Designing a nanobody against an Omp19 domain protein

The target is the alkaline proteinase inhibitor/outer membrane lipoprotein Omp19 domain-containing protein of Histidinibacterium lentulum.

Target sequence: MAQPVAGAPPQGTAPAPASLQERLSGSRLDLREQGGDAEPMTMLLNADGTSQTSVAGLTLTARWQATGDQLCQTDVRFMGMPSDDPSPQCVRVAVSGDRITMTGPGSDGDPETMTGTITPL

Starting nanobody, numbered sequentially along the chain: QVQLVESGGGLVQAGGSLRLACIASGRIDSSYVMAWFRQAPGKEREFVAAIFLSNGTTYYGESVKGRFTISRDNAKNTVYLQMNRLKPEDTAVYFCAALDPGKVLRDPLDFRFFWGQGTQVTVSS

Backbone model:
Amino acid sequence: MAQPVAGAPPQGTAPAPASLQERLSGSRLDLREQGGDAEPMTMLLNADGTSQTSVAGLTLTARWQATGDQLCQTDVRFMGMPSDDPSPQCVRVAVSGDRITMTGPGSDGDPETMTGTITPL
Amino acid sequence: QVQLVESGGGLVQAGGSLRLACIASGRIDSSYVMAWFRQAPGKEREFVAAIFLSNGTTYYGESVKGRFTISRDNAKNTVYLQMNRLKPEDTAVYFCAALDPGKVLRDPLDFRFFWGQGTQVTVSS
């Protein structure tokens, strides 16, 4: 139940940082594992809800959505080959300015962490 | 753990052909993707070709499409790259790579390749 203050015209205020969805929509993420030897990762999060993740020139495409502090991908295709598993694949995300930290569930239950930058597409 | 060993590199004149091989060993199965990459001096590594071991589906980089063919021999755990109509700009170290796409699908941050040592291809004009 939010109501404008009576008697004053609404002021144009830059919106507060919106949902994670709004923050990441139309962005490029450049990600690296800290201290590890994993190849760098680029994610494109298009405003139309499609994504492309590239590592060493190989690509994974998906539909993406962010809710709360999670970024989830569905309809995943690796080099065009669809996944057998329809479940969303989600990572936890923290954003500070143009820096992003992403934490996956870990293939053996030990979460791995990627950090990097957010830039506009 | 997966180990990859490349062979078949060498010196060839422009217009010639070479066939590279990559023998895989260790914990590799038919769910893996095998790929070739190349890196010329002072340039970033470039995707060349990939093949899904499960069904033989292939993918090619634009610069090699129509000239290079990736193929597999599952009985030998070997992937080949037939390189025809070679050009001087194909000169590079060629790397074999392997990826388990199931890991990426369970954890998109677990996008890890196994790499071979590389084999040099030099195309003279």

All structures and effects on binding described here are computed predictions, not laboratory measurements.

Trial 1 is Ser54→Ile in the binder's CDR2, where the serine has no steady contact with the target. The variant ranks about the same, so the starting design remains the incumbent. Isoleucine finds no steady partner either, which probably leaves its added hydrophobic surface unused.

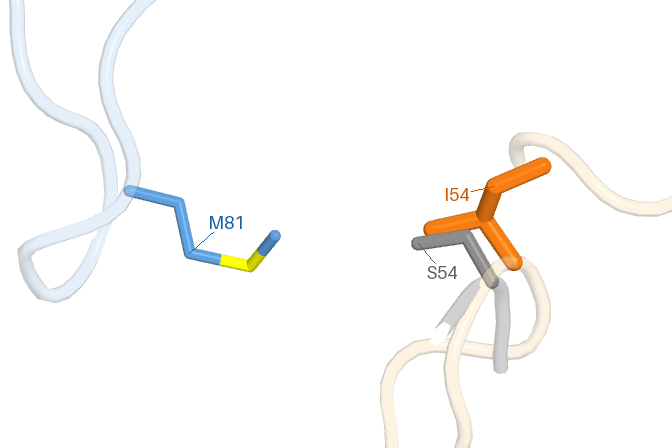
Ser54→Ile near target Met81, with the old side chain in gray, the new one in orange and target residues in blue. Here and below, any dashes link polar atoms that lie close in one sampled model; the text goes by what most predictions agree on, which may be fewer bonds.

Trial 2 is Leu99→Thr + Arg106→Lys + Asp107→Ser in CDR3. Leu99 rests on target Phe78, and Arg106 grazes target Gln89 and Pro105. Asp107 touches that proline and hydrogen-bonds to the target's Gly106 backbone, close to the like charge of target Glu112. The calculation is indifferent, and the incumbent stays. Threonine keeps the Phe78 contact, lysine still brushes Gln89, and serine hydrogen-bonds to the Pro105 backbone, so each may be an adequate substitute.

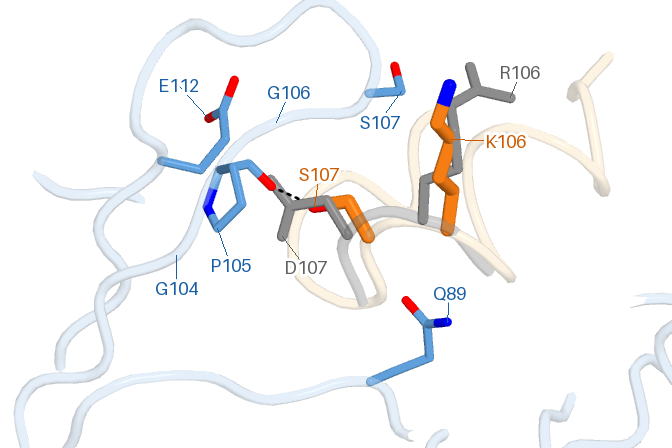
Asp107→Ser and Arg106→Lys with target Gln89, the Gly104 to Ser107 loop and Glu112.

Trial 3, Leu99→Arg, alters only the leucine lying against target Phe78. It ranks worse and is dropped. Arginine makes no steady contact, and the binder's framework residues Phe37 and Phe47 lose some of their packing on target Ala56 to Leu58. A long, charged side chain seems ill suited to this nonpolar patch.

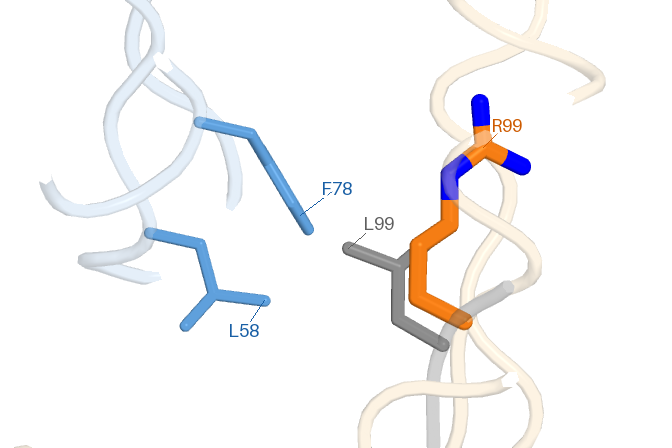
Leu99→Arg with target Leu58 and Phe78.

Trial 4 is Leu109→Asn in CDR3. The leucine nestles among target Val91, Met102, Thr103, Gly104 and Met114. The change is predicted to destabilize the complex and is discarded. Asparagine lies against target Glu33 and Glu112 instead, the pose shifts, and binder Arg45 loses its salt bridge to target Glu39. The likely cause is that a polar amide cannot replace leucine as an anchor in a largely hydrophobic pocket.

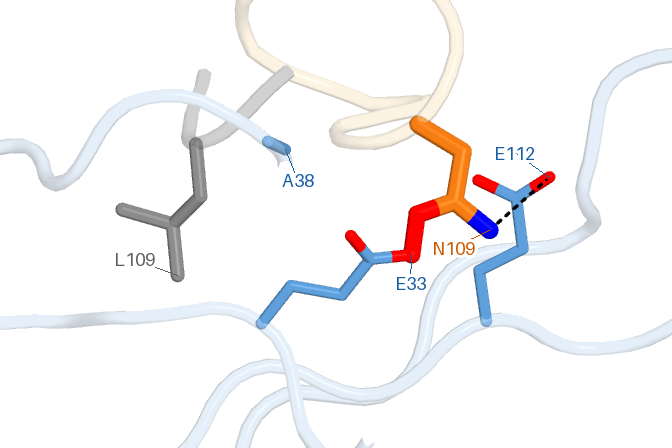
Leu109→Asn with target Glu33, Ala38 and Glu112, the old binder laid onto the new pose.

Trial 5, Phe52→Tyr, concerns a CDR2 ring that touches target Phe78, Met79 and Met81. The ranking is essentially unchanged, and phenylalanine stays. Tyrosine keeps only the Met81 contact, suggesting some latitude in how this ring sits.

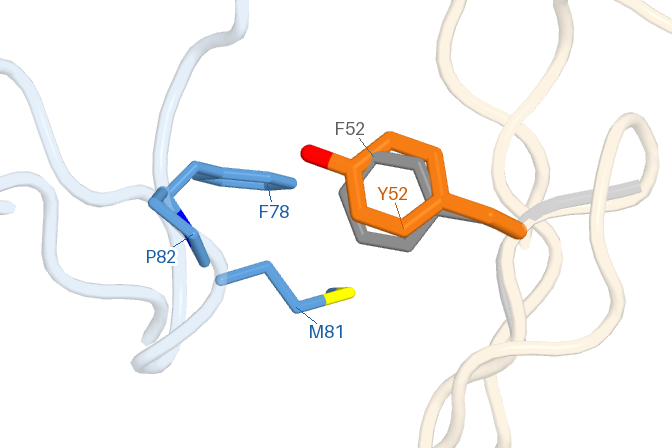
Phe52→Tyr with target Phe78, Met81 and Pro82, the old binder laid onto the new pose.

Trial 6 is Val33→Gly + Leu99→Val + Leu109→Tyr. Val33 in CDR1 skims target Phe78, Leu99 leans on that ring, and Leu109 occupies the pocket by target Met102. The set is neither favored nor disfavored by the calculation and is not kept. Glycine loses touch, while valine still meets Phe78. Tyrosine lies on target Gln73, Gln89, Cys90 and Val91, hydrogen-bonding to the backbone of Leu71 and Gln89. These contacts may offset the vacated pocket and binder Asp107's lost hold on the target, though the effects cannot be separated.

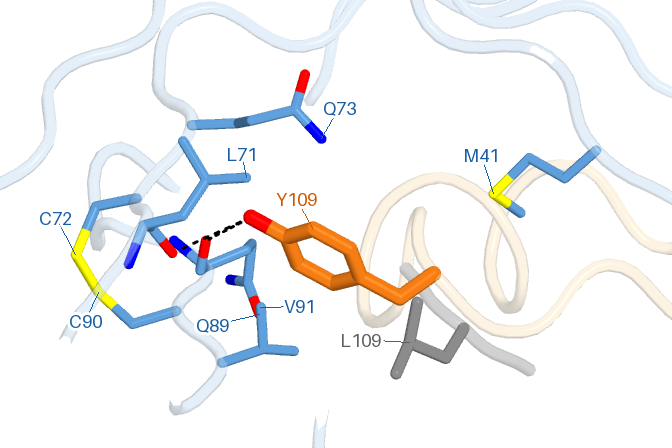
Leu109→Tyr with target Met41, Leu71 to Gln73 and Gln89 to Val91.

Trial 7 is Tyr59→Asn in CDR2, where the tyrosine lies against target Met79 and hydrogen-bonds to its backbone. The variant ranks level with the incumbent, which is retained. Asparagine preserves the packing without the hydrogen bond, so that bond appears dispensable.

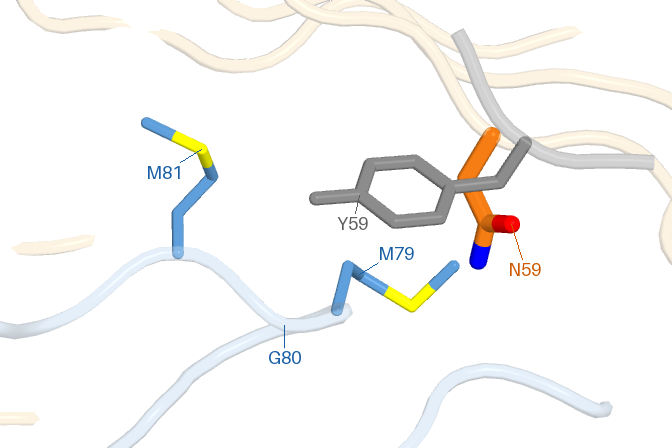
Tyr59→Asn with target Met79, Gly80 and Met81.

Trial 8, Arg112→Lys, replaces a CDR3 arginine that forms a salt bridge with target Glu33. The calculation favors it, making this the new incumbent. Lysine bridges both Glu33 and target Glu112, and binder Asp107 is no longer close to the latter's negative charge. Binder Arg106 also gains a hydrogen bond to the target's Ser107 backbone. Better charge pairing is a plausible but partial explanation, since arginine also reached Glu112 in earlier variants that brought no gain.

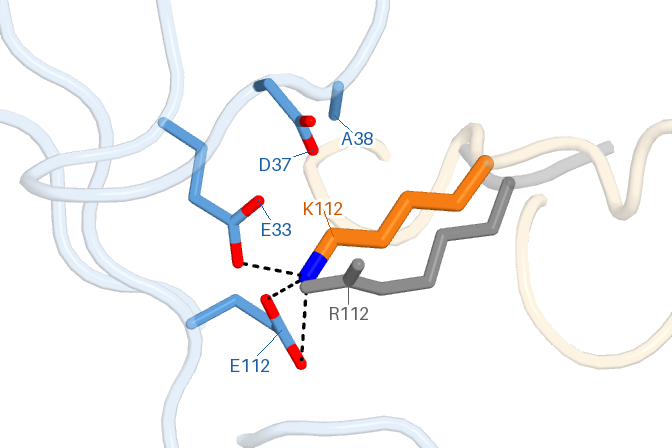
Arg112→Lys with target Glu33, Asp37, Ala38 and Glu112.

Trial 9 is Leu105→Met in CDR3. In the incumbent, this leucine touches target Val76 and Ser83. Predicted stability holds steady, and the change is set aside. Methionine trades Val76 for target Phe78 while keeping Ser83, apparently an even exchange between nonpolar side chains of similar size.

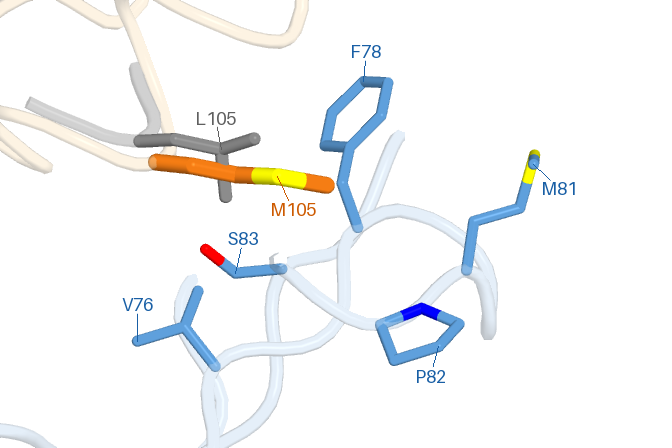
Leu105→Met with target Val76, Phe78 and Met81 to Ser83.

Trial 10, Leu105→Val, takes the same leucine beside target Val76 and Ser83. This change is disfavored by the calculation, so leucine remains. Valine loses both contacts and touches target Asp85, although its backbone hydrogen-bonds to target Gln89. It is probably too short to reach the surface that leucine and methionine cover.

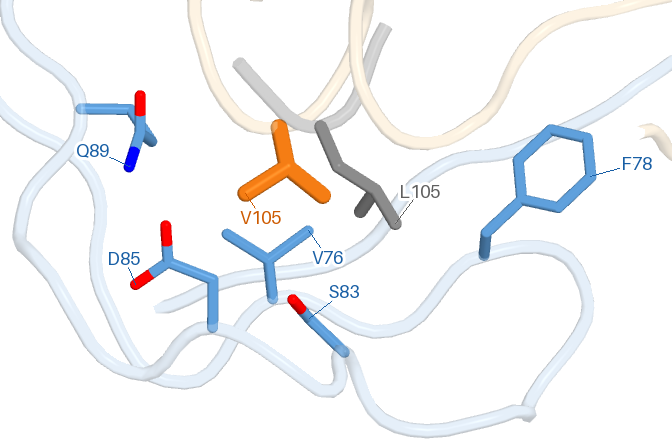
Leu105→Val with target Val76, Phe78, Ser83, Asp85 and Gln89.

Trial 11 is Leu109→Ile, at a leucine now contacting target Val91, Met102, Thr103, Glu112 and Met114. The variant ranks worse and is not carried forward. Isoleucine occupies much the same pocket, adding target Met41 and Gly104 but losing Glu112, so its own contacts hardly explain the result. Its branching near the backbone may disturb the loop, since binder Arg106 and Asp107 lose contacts with target Ser107 and Gly106.

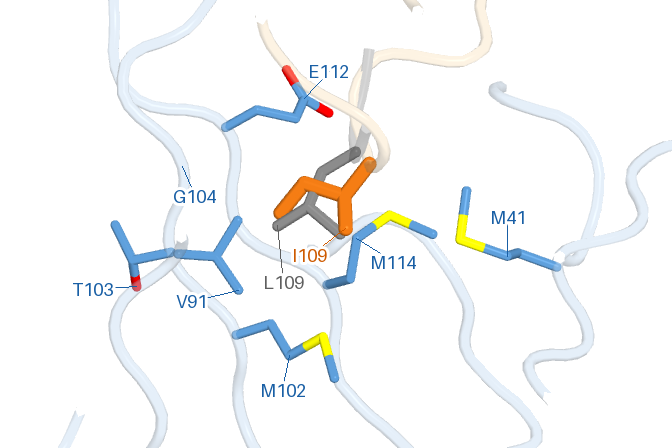
Leu109→Ile with target Met41, Val91, Met102 to Gly104, Glu112 and Met114.

Trial 12, Pro101→Val, involves a CDR3 proline with no steady target contact in the incumbent. The change is predicted to stabilize the complex and is adopted. Valine reaches target Phe78, and binder Lys103 gains a salt bridge to target Asp108. The extra nonpolar packing probably helps, as may releasing proline's constraint on the backbone.

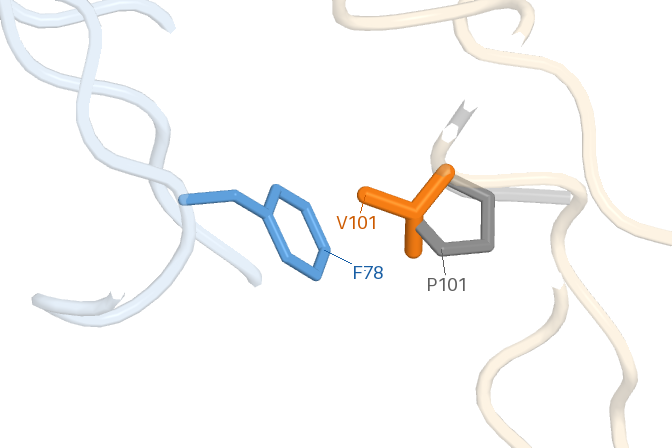
Pro101→Val with target Phe78.

Trial 13 is Leu105→Phe. The leucine still lies on target Val76 and Ser83, with its backbone hydrogen-bonded to target Gln89. The variant ranks better and becomes the incumbent. Phenylalanine keeps all of this and extends over target Arg77, Phe78 and Pro82. Taken with the valine and methionine results, this suggests a broad surface that rewards a large, flat side chain.

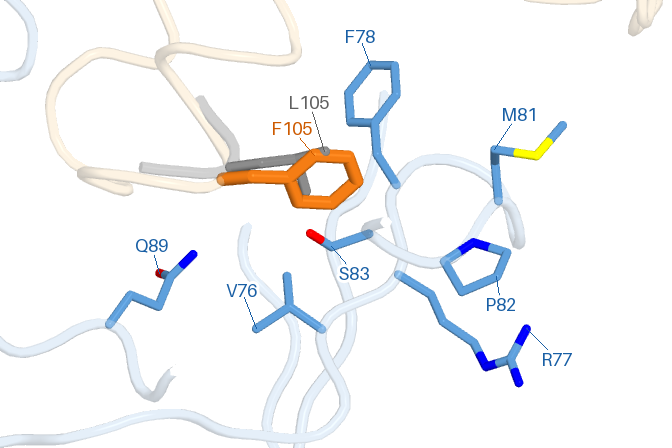
Leu105→Phe with target Val76 to Phe78, Met81 to Ser83 and Gln89.

Trial 14 is Asp107→Ile. The aspartate sits against target Gly104 and Pro105 and hydrogen-bonds to the Gly106 backbone. The calculation strongly disfavors the change, and it is dropped. Isoleucine leaves that loop for target Gln73, Gln89 and Val91, while binder Lys112 loses its bridge to target Glu112. The new packing seems a poor replacement for a polar link to the backbone.

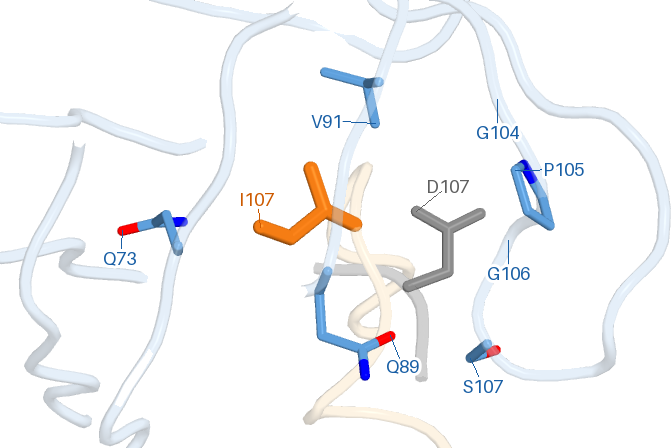
Asp107→Ile with target Gln73, Gln89, Val91 and the Gly104 to Ser107 loop.

Trial 15, Asp107→Gly, removes that same side chain from the target's Gly104 to Gly106 stretch. It ranks far worse, leaving the incumbent in place. Glycine has no steady contact, and binder Phe111 slips from target Leu58 to Leu60. Because serine was tolerated alongside other changes in trial 2, a short hydrogen-bonding side chain probably matters more here than negative charge.

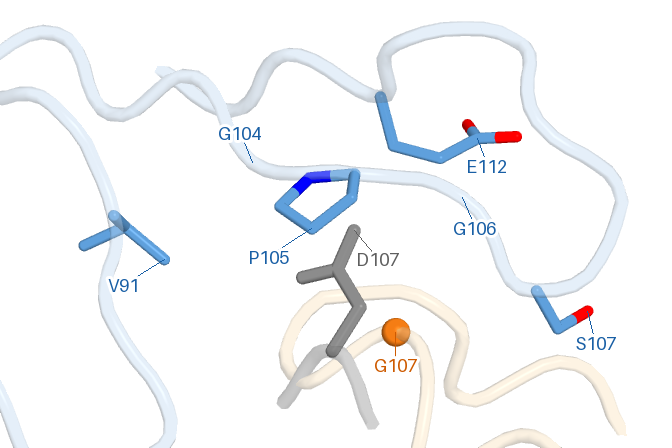
Asp107→Gly with target Val91, the Gly104 to Ser107 loop and Glu112.

Trial 16 is Pro108→Val + Asp110→Glu + Phe113→Leu, all in CDR3. Pro108 touches target Gln89 and Val91. Asp110 hydrogen-bonds to the side chain and backbone of target Ser107, next to target Glu112, and Phe113 covers target Val55, Ala56 and Leu58. Together they are favored by the calculation, and all join the incumbent. Valine meets target Thr53 and makes a backbone hydrogen bond to Gln89, perhaps using the amide hydrogen that proline lacks. Glutamate keeps the Ser107 backbone bond and stays near Glu112, while leucine retains only Ala56. The new bond could contribute, but no single change can be credited.

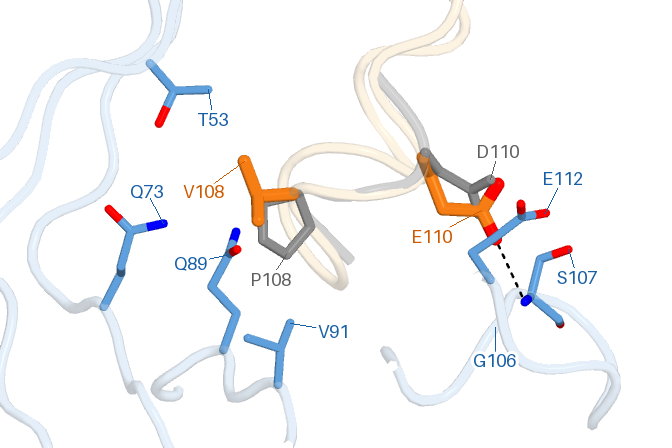
Pro108→Val and Asp110→Glu with target Thr53, Gln73, Gln89, Val91, Gly106, Ser107 and Glu112.

Trial 17 is Lys112→Pro. The lysine touches target Ala38 and forms salt bridges with target Glu33 and Glu112. A large destabilization of the complex is predicted, so lysine stays. Proline makes no steady contact. Losing the positive charge between these glutamates is the likely cost, possibly compounded by a stiffer backbone.

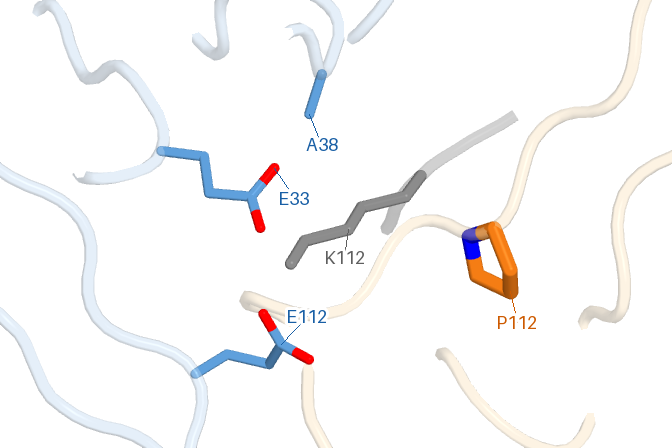
Lys112→Pro with target Glu33, Ala38 and Glu112.

Trial 18 is Ala50→Gln + Phe105→Tyr + Leu113→Phe. Ala50 in CDR2 touches target Met79, Phe105 spans the target surface from Val76 to Ser83, and Leu113 meets target Ala56. The combination ranks about even with the incumbent and is not adopted. Glutamine only grazes target Leu58, Phe78 and Met79. Tyrosine keeps the ring's contacts and adds a hydrogen bond to the target's Met81 backbone, while phenylalanine regains target Val55 and Leu58. These additions may be minor, or offset by the looser contact at binder position 50.

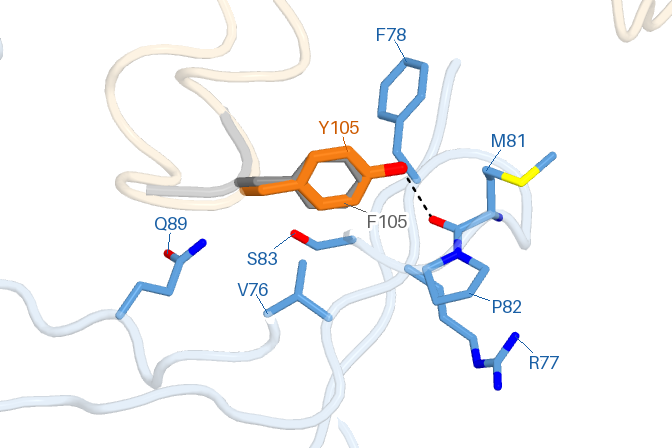
Phe105→Tyr with target Val76 to Phe78, Met81 to Ser83 and Gln89.

The best design is the incumbent from trial 16, carrying Pro101→Val + Leu105→Phe + Pro108→Val + Asp110→Glu + Arg112→Lys + Phe113→Leu. It ranks far better than the start, and its interface is predicted with confidence.

Final sequence: QVQLVESGGGLVQAGGSLRLACIASGRIDSSYVMAWFRQAPGKEREFVAAIFLSNGTTYYGESVKGRFTISRDNAKNTVYLQMNRLKPEDTAVYFCAALDVGKVFRDVLEFKLFWGQGTQVTVSS

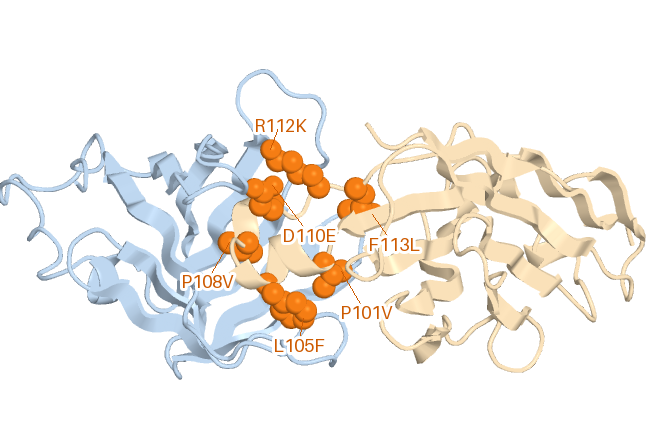
The whole final complex, with the target in pale blue, the binder in pale orange and side chains that differ from the start as orange spheres.

Against this target, the predictions favor an interface carried mainly by CDR3, with nonpolar packing around target Phe78. That means an uncharged residue such as leucine at binder position 99, valine at 101 and a large aromatic ring at 105. They also favor leucine at 109 for the pocket lined by target Val91, Met102 and Met114, a short hydrogen-bonding side chain at 107 for the loop around target Gly106, and lysine at 112 between target Glu33 and Glu112. Binder Val108, Glu110 and Leu113 are supported only as a group.

Binder Phe37, Phe47 and Phe111 pack around target Leu58, and binder Arg45 pairs with target Glu39 in the final model, though none was varied. The CDR2 positions tried appear tolerant. The predictions argue against arginine at binder position 99, valine at 105, isoleucine or glycine at 107, asparagine or isoleucine at 109, and proline at 112.